# Designing a minibinder against a DUF1249 protein

A tryptophan, set in a helix beside a histidine and near a phenylalanine and a tyrosine, marked the binding site on the target, a DUF1249 domain-containing protein from Gammaproteobacteria. The binder was a 64-residue minibinder with two helices. All structures were predicted, and every effect on binding was computed from them rather than measured.

Target sequence: MNFSAAETTAKLQQRERSLFMRKLVRHNLTSLMGLYEENSSLLFRLIPEIRSLEVGSEQQLENPLPLILKIQEQSPYTTTLNLTHRFIGESGEEEEPSAKIRLYYDSDQAEVLSMSQGESLRSFLSLIKSGEENLDARWRLNLFLNHWLRYCLEQGYQF

Starting binder: MKKLTKEEIKKILKKLIKEKREEIKEELKEKIKEAKEKGIPINLDKIQKKKLDLYFLEVFYNQV

A model of the two together, with the target as the first chain:
């Protein structure tokens, strides 16, 4: 007794999707902790004096695109900051991306508390995952931050 | 309702990347024309922002 070629192909595609979903779930969990640690490291490279900056202080780097850093909270174990690109858009001055980020010095981690994104990037992120679930959403935001920080370092930004 | 496959996502991203590259090209042409006609400096903020957006599209294409 033999399965048809079409039935065999469908079973292989279903198995491949199941394996992909398991890898994605595993990637989200493991990668999230790694992203927190890596983002902390990248932030220290971008802002070497981050722990000594005053609450309410604001710094701006101009090129290639204005990048603004504002310190919102400081404590012995945490910093909360905003990182924002500002640019002249269709309606005048716009701010995007813009992220509220918290660093935890006892664990050397940083996480995104909130973020705004450009319309095309936001649309792409929604195509990858449509649901608003804890790990998937946090993973996507912190992956976005990771690559944004890498872009900033590649362009030569340093506060 | 159905989730997109890895290949379908890559196709969408590839299309978006091509579109973004064309947007950047056309925006630059328009800015150069405007600067010549009005004798003003070119502000590149929008082009630089589109390049940032393109950077992310290319990164996500490689990670899918």
């Amino acid at each position: 007794m033999n399965f048809s070629a079409a039935e065999t192909t469908a079973k292989l595609q279903q198995r491949e999707r199941s394996l992909f979903m398991r890898k994605l779930v595993r990637h989200n969990l493991t990668s999230l902790m790694g992203l927190y640690e890596e983002n902390s490291s990248l932030l220290f490279r971008l802002i070497p004096e981050i722990r000594s900056l005053e609450v309410g202080s604001e710094q701006q780097l101009e090129n290639p695109l204005p990048l603004i850093l504002k310190i919102q909270e400081q404590s012995p174990y945490t910093t909360t900051l905003n990182l924002t690109h500002r640019f002249i858009g269709e309606s005048g001055e716009e701010e995007e991306p813009s992220a509220k980020i918290r660093l935890y010095y006892d664990s050397d981690q940083a996480e995104v508390l909130s973020m705004s994104q450009g319309e095309s990037l936001r649309s792409f992120l929604s195509l990858i995952k449509s649901g608003e679930e804890n790990l998937d959403a946090r993973w996507r935001l912190n992956l976005f931050l990771n690559h944004w920080l890498r872009y900033c370092l590649e362009q030569g930004y340093q506060f | 309702m159905k989730k997109l496959t890895k290949e379908e996502i890559k196709k969408i991203l590839k299309k978006l990347i091509k579109e973004k590259r064309e947007e950047i090209k056309e925006e630059l042409k328009e800015k150069i024309k405007e600067a010549k006609e009005k004798g003003i400096p070119i502000n590149l903020d929008k082009i630089q922002k589109k390049k940032l957006d393109l950077y992310f599209l290319e990164v996500f294409y490689n990670q899918v």

The binder's second helix made most of the initial contacts. Its D45 and K49 met the target's L65 and F87, its L52 and Y55 lay against Y151, and its F56 and F60 covered an aromatic patch including F124, F144 and the tryptophan, W148. Each design below was made from, and compared with, the best design so far. Mutations always refer to the binder.

## 1. F56W

F56W was expected to reduce affinity. The binder's F56 had nestled among target L121, F144, H147 and W148, whereas the tryptophan variant could not be placed with confidence. The larger indole may have been too bulky for this space.

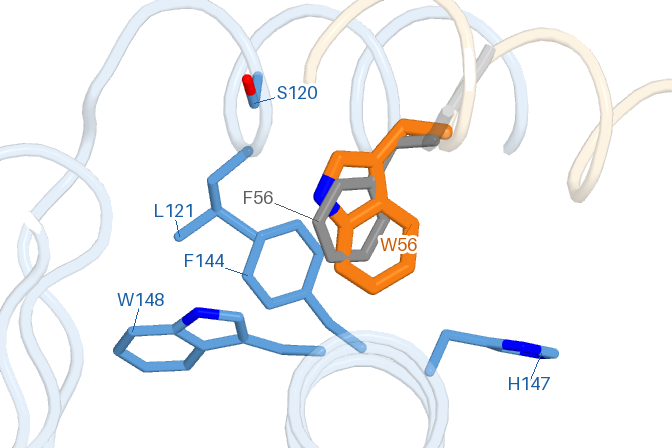
F56W near target F144, H147 and W148, with the old side chain gray, the new one orange and target residues blue. The close-ups each come from a single predicted structure, whose polar contacts are dashed; the text counts only contacts that most of the models share.

## 2. K46M

K46M brought a predicted gain and became the best design so far. The lysine had formed a salt bridge with target E90, while methionine lay against F87 and G89. The binder also shifted, and its K49 and D53 gained hydrogen bonds to target S120. Exposed salt bridges compete with water, so covering a nonpolar surface was plausibly worth more.

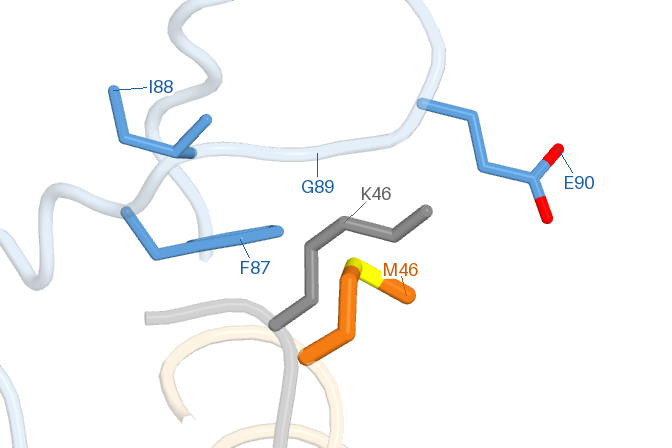
K46M beside target F87, I88, G89 and E90.

## 3. I9K

I9K scored above the best design so far and was carried forward. Isoleucine in this first-helix position had grazed target L127, S130 and G131, and lysine only brushed S130. The pose moved, bringing binder Y55 against target E154 and binder L57 against L127, while D53 drew away from the like-charged target E96. The benefit may have been indirect, since lysine's own contact explained little.

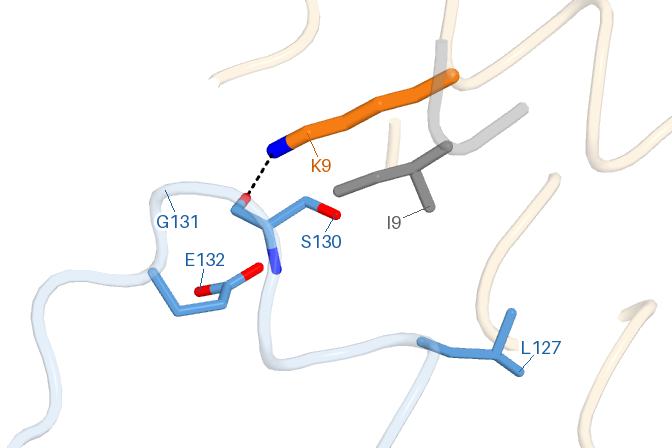
I9K near target L127, S130, G131 and E132.

## 4. M46I/D53R/N62K/Q63V

M46I/D53R/N62K/Q63V produced a large predicted loss and no reliable pose. It replaced the methionine on target F87, the aspartate bonded to S120 and the glutamine against V25; binder N62 had lacked a steady partner. No single mutation could be blamed.

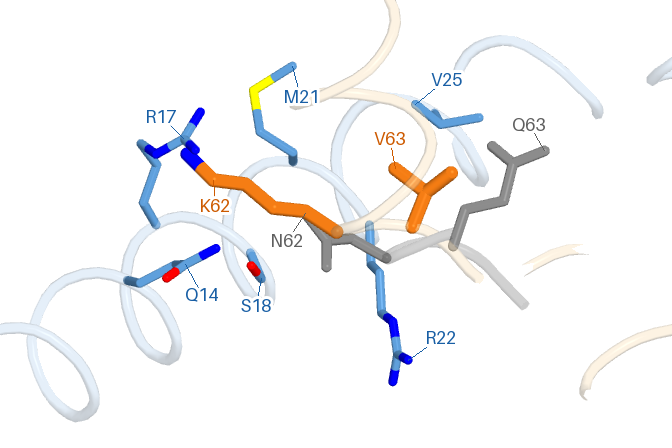
Q63V and N62K laid onto the earlier pose, near target S18, M21, R22 and V25.

## 5. V59N

V59N was predicted to be harmless but no improvement, and was set aside. Valine had only skimmed target M21 and H147. Asparagine rested against H147, while binder L52 lost its contact with target P97. This second-helix position apparently tolerated a small polar side chain.

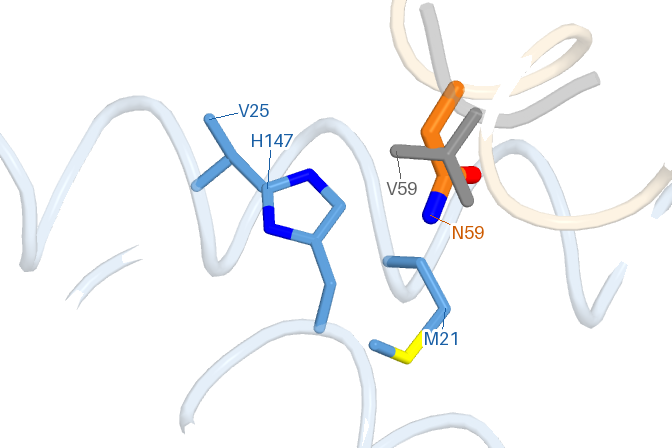
V59N near target M21, V25 and H147.

## 6. K9T/K10E/Y55F/Q63D

K9T/K10E/Y55F/Q63D scored far below the best design so far, and its placement was uncertain. Binder Y55 had lain against target Y151 and hydrogen-bonded to E154, a bond phenylalanine cannot make. However, the design also replaced K9 near target S130 and Q63 on V25, and made the binder considerably more negative, so the cause stayed unresolved.

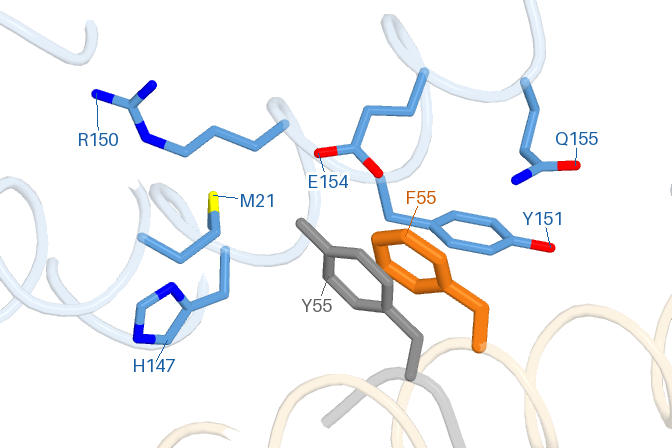
Y55F laid onto the earlier pose, near target H147, R150, Y151 and E154.

## 7. K9N

For K9N, the prediction was reduced affinity. Lysine's light touch on target S130 gave way to no steady contact, and the pose shifted. Length or positive charge may have mattered beside the target's acidic E132, although no salt bridge had appeared there.

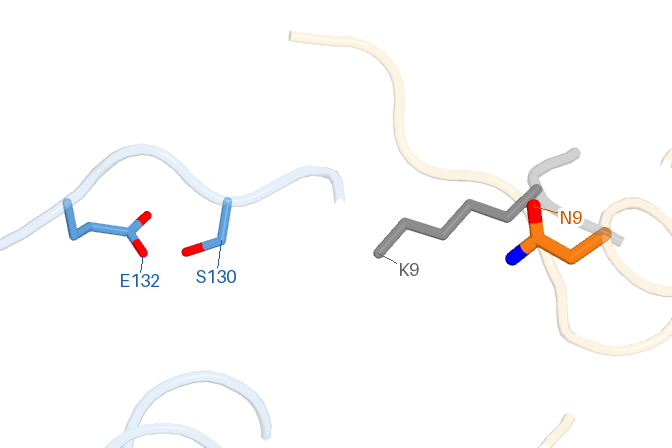
K9N near target S130 and E132.

## 8. K10A/D45E/F56M/F60M

K10A/D45E/F56M/F60M left predicted affinity about unchanged and was not kept. Binder E45 preserved the hydrogen bond to the backbone of target I88, though it no longer packed against F87 or I88. M56 retained phenylalanine's partners F144, H147 and W148, and M60 likewise retained F124, L127 and I128. Position 10 had no steady contact either way. Flexible methionines seemed able to stand in for both rings, although opposing effects could have cancelled.

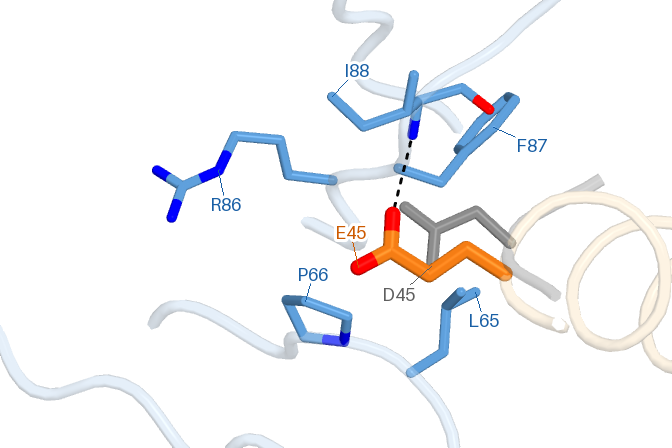
D45E beside target L65, R86, F87 and I88.

## 9. Q48Y/K49P/Y55E/F56Y

Q48Y/K49P/Y55E/F56Y was predicted to be very harmful, and no dependable complex emerged. Binder Q48 had touched target P64 and L65, and K49 had paired with E96 and S120. Proline could have disrupted both those bonds and the helix. Glutamate at 55 would have faced the like-charged target E154, and tyrosine at 56 brought a hydroxyl to a largely nonpolar patch. Any of these might have contributed.

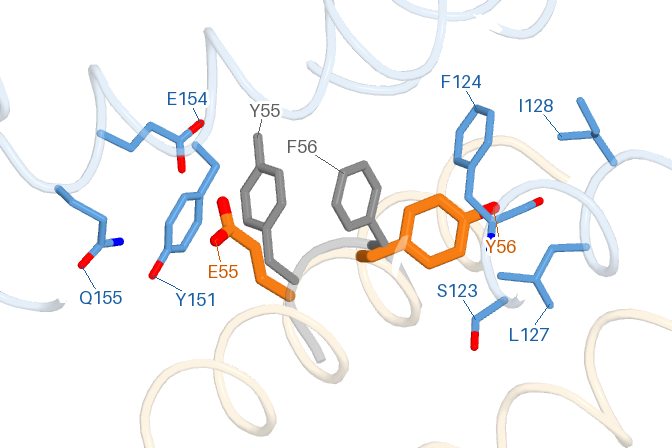
F56Y and Y55E laid onto the earlier pose, with target F124, L127, Y151 and E154.

## 10. K9P

K9P was expected to reduce affinity sharply. Proline made no steady contact where lysine had brushed target S130. The binder shifted and gained contacts elsewhere, including a salt bridge from its K31 to target E90, but its K49, Y55 and L57 let go of S120, E154 and L127, respectively. Proline lacks a backbone amide hydrogen and may have distorted the first helix.

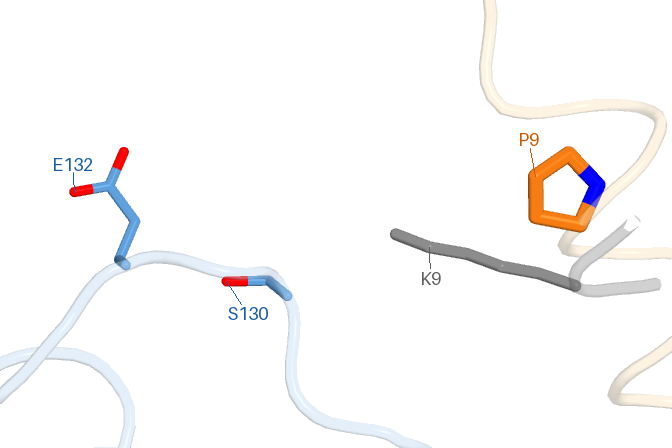
K9P near target S130 and E132.

## 11. D45K

D45K caused a steep predicted loss, leaving the binding mode undefined. The aspartate had fitted against target L65, F87 and I88 and hydrogen-bonded to the I88 backbone. An acidic side chain can accept a hydrogen bond from a backbone amide, whereas lysine's cannot. That offered a likely explanation, consistent with glutamate keeping the bond in design 8.

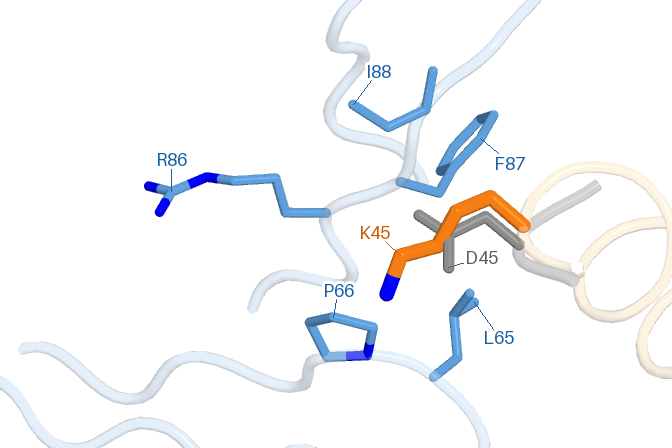
D45K laid onto the earlier pose, beside target L65, R86, F87 and I88.

## 12. L16V

L16V scored well below the best design so far, by a wide margin. Valine actually packed against target L127, which leucine had only grazed, but the pose changed and binder K49, L52 and Y55 lost their contacts with S120, P97 and E154, respectively. Branching at the beta carbon suits helices poorly and may have altered how the first helix sat.

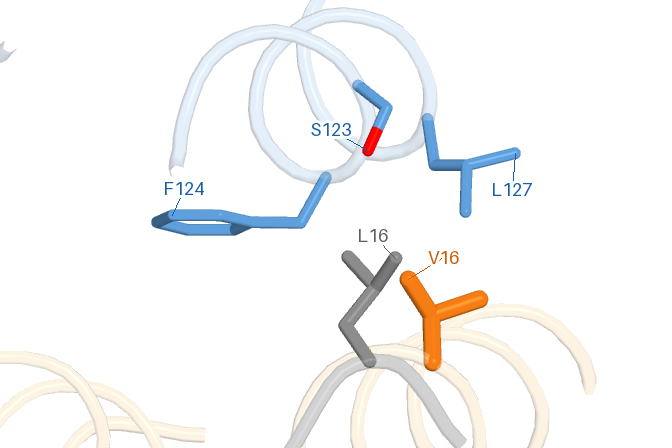
L16V near target S123, F124 and L127, with the old binder laid onto the new pose.

## 13. F56I/V59N

F56I/V59N was expected to enhance affinity and became the best design so far. Isoleucine kept target F144 and H147 and exchanged W148 for F124, while N59 again met H147. Binder L16 and F60 gained packing against target L127 and L143, respectively. Because V59N alone had been neutral, the gain pointed to F56I, either alone or in concert with it. A compact side chain may have let the helix settle better.

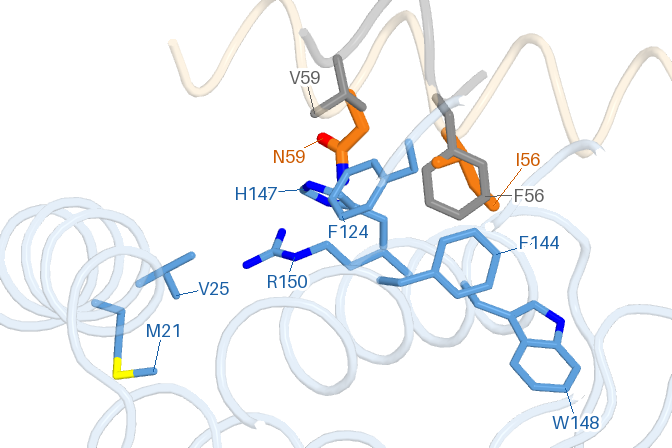
F56I and V59N among target F124, F144, H147 and W148.

## 14. L16I/D45S/Q48Y/I56F

L16I/D45S/Q48Y/I56F gave a large predicted loss. Binder S45 kept the backbone bond to target I88 but lost L65 and F87, and I16 loosened its contact with L127. Y48 met P64 and L65 just as glutamine had. F56 returned to W148 and left F124, while binder F60 lost F124 and L143. Packing thus thinned in several places, with no mutation isolated as the cause.

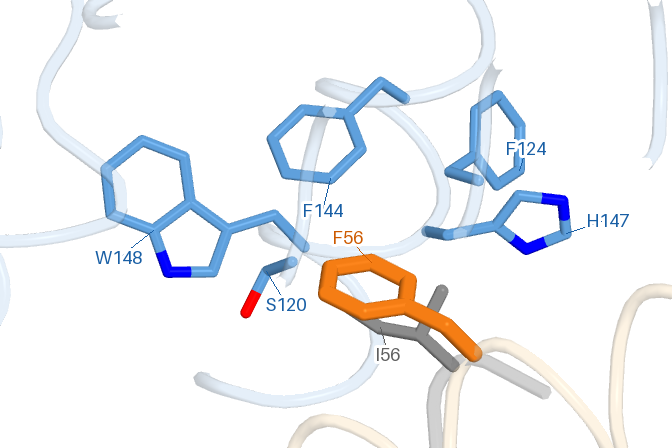
I56F among target F124, F144, H147 and W148.

## 15. M46Q/L52P

M46Q/L52P was predicted to be severely harmful and yielded no trustworthy pose. Binder M46 had covered target F87 and G89, and L52 had packed against H85, P97 and Y151. A proline in the middle of the main binding helix was the likelier culprit, though the polar glutamine may also have cost packing.

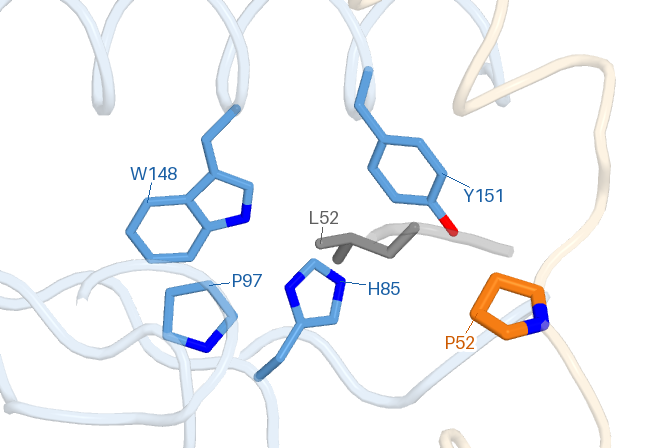
L52P laid onto the earlier pose, among target H85, P97, W148 and Y151.

## 16. E30K/Y55F/F60M/N62M

E30K/Y55F/F60M/N62M scored above the best design so far and replaced it. Binder F55 kept tyrosine's packing against target R150, Y151 and E154, so the hydroxyl appeared dispensable. M60 retained F124, L127 and I128 and traded L143 for H147, which binder N59 no longer touched. Positions 30 and 62 had no steady target contact before or after. The contacts did not reveal which mutation supplied the gain.

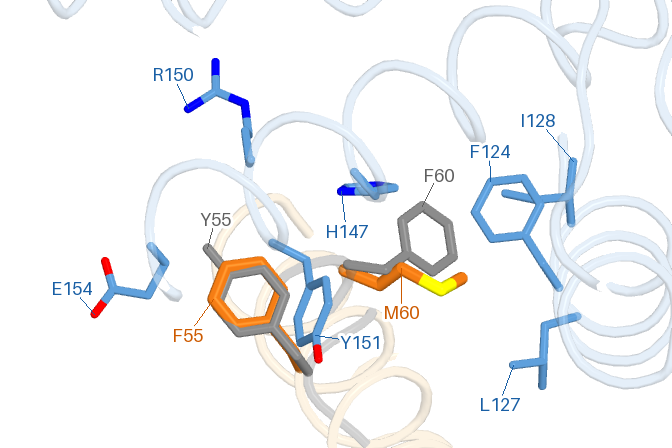
F60M and Y55F with target F124, L127, I128, H147, R150, Y151 and E154.

## 17. K9I/K14R/F55Y/Q63A

K9I/K14R/F55Y/Q63A was expected to weaken binding. Binder K9 had by now acquired a hydrogen bond to the backbone of target G131, which isoleucine gave up. A63 lost glutamine's faint contacts with target L29 and H147, and position 14 remained without a steady partner. Y55 added a hydrogen bond to target E154, yet that did not rescue the design. Losing K9 was a plausible cause, in line with designs 3, 7 and 10.

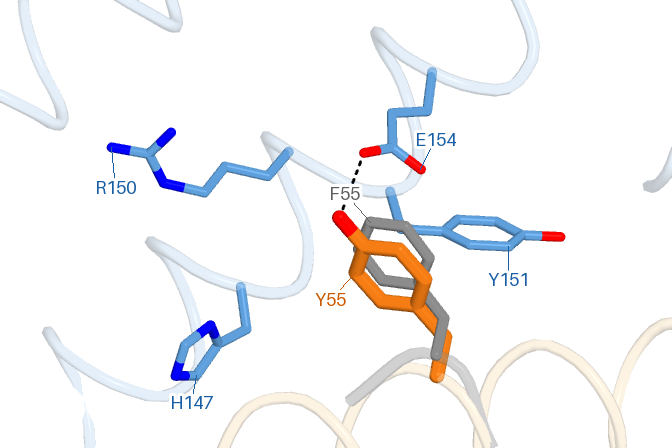
F55Y beside target H147, R150, Y151 and E154.

## What this target wants from a binder

Design 16 was the best overall, with a confidently predicted interface that scored far above the start. It carried I9K/E30K/K46M/Y55F/F56I/V59N/F60M/N62M.

Final binder: MKKLTKEEKKKILKKLIKEKREEIKEELKKKIKEAKEKGIPINLDMIQKKKLDLFILENMYMQV

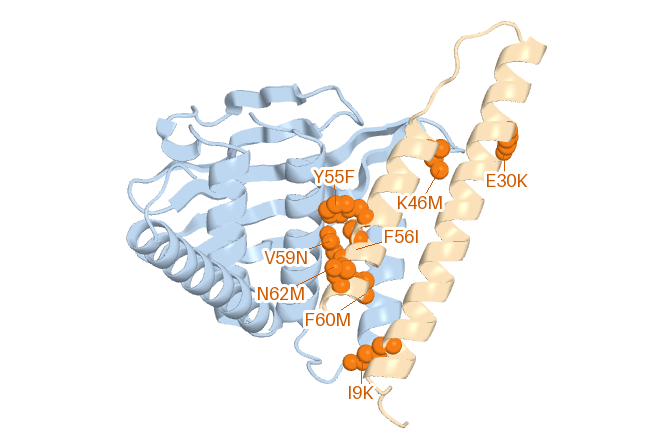
The final complex, with the target pale blue, the binder pale orange and side chains that differ from the start as orange spheres.

The predictions favored an unbroken second helix with a mixed polar and nonpolar end. There, binder position 45 suited an acidic residue bonding to the backbone of target I88, and position 46 a methionine over F87 and G89. Binder Q48 covered target P64 and L65, K49 paired with E96, and both K49 and D53 bonded to S120, although these residues were never changed alone.

Farther along, the models favored hydrophobic side chains of moderate size: leucine at 52 and an aromatic ring at 55 against target Y151, isoleucine at 56 against F144 and H147, and methionine or phenylalanine at 60 over F124, L127 and I128. On the first helix, they preferred lysine at 9 near target G131 and leucine at 16 by L127.

The predictions argued against tryptophan at 56, lysine at 45, valine at 16, and asparagine or proline at 9. Every design that put proline in a helix scored far lower, and a newly gained contact was no guarantee of a predicted gain when the rest of the binder moved.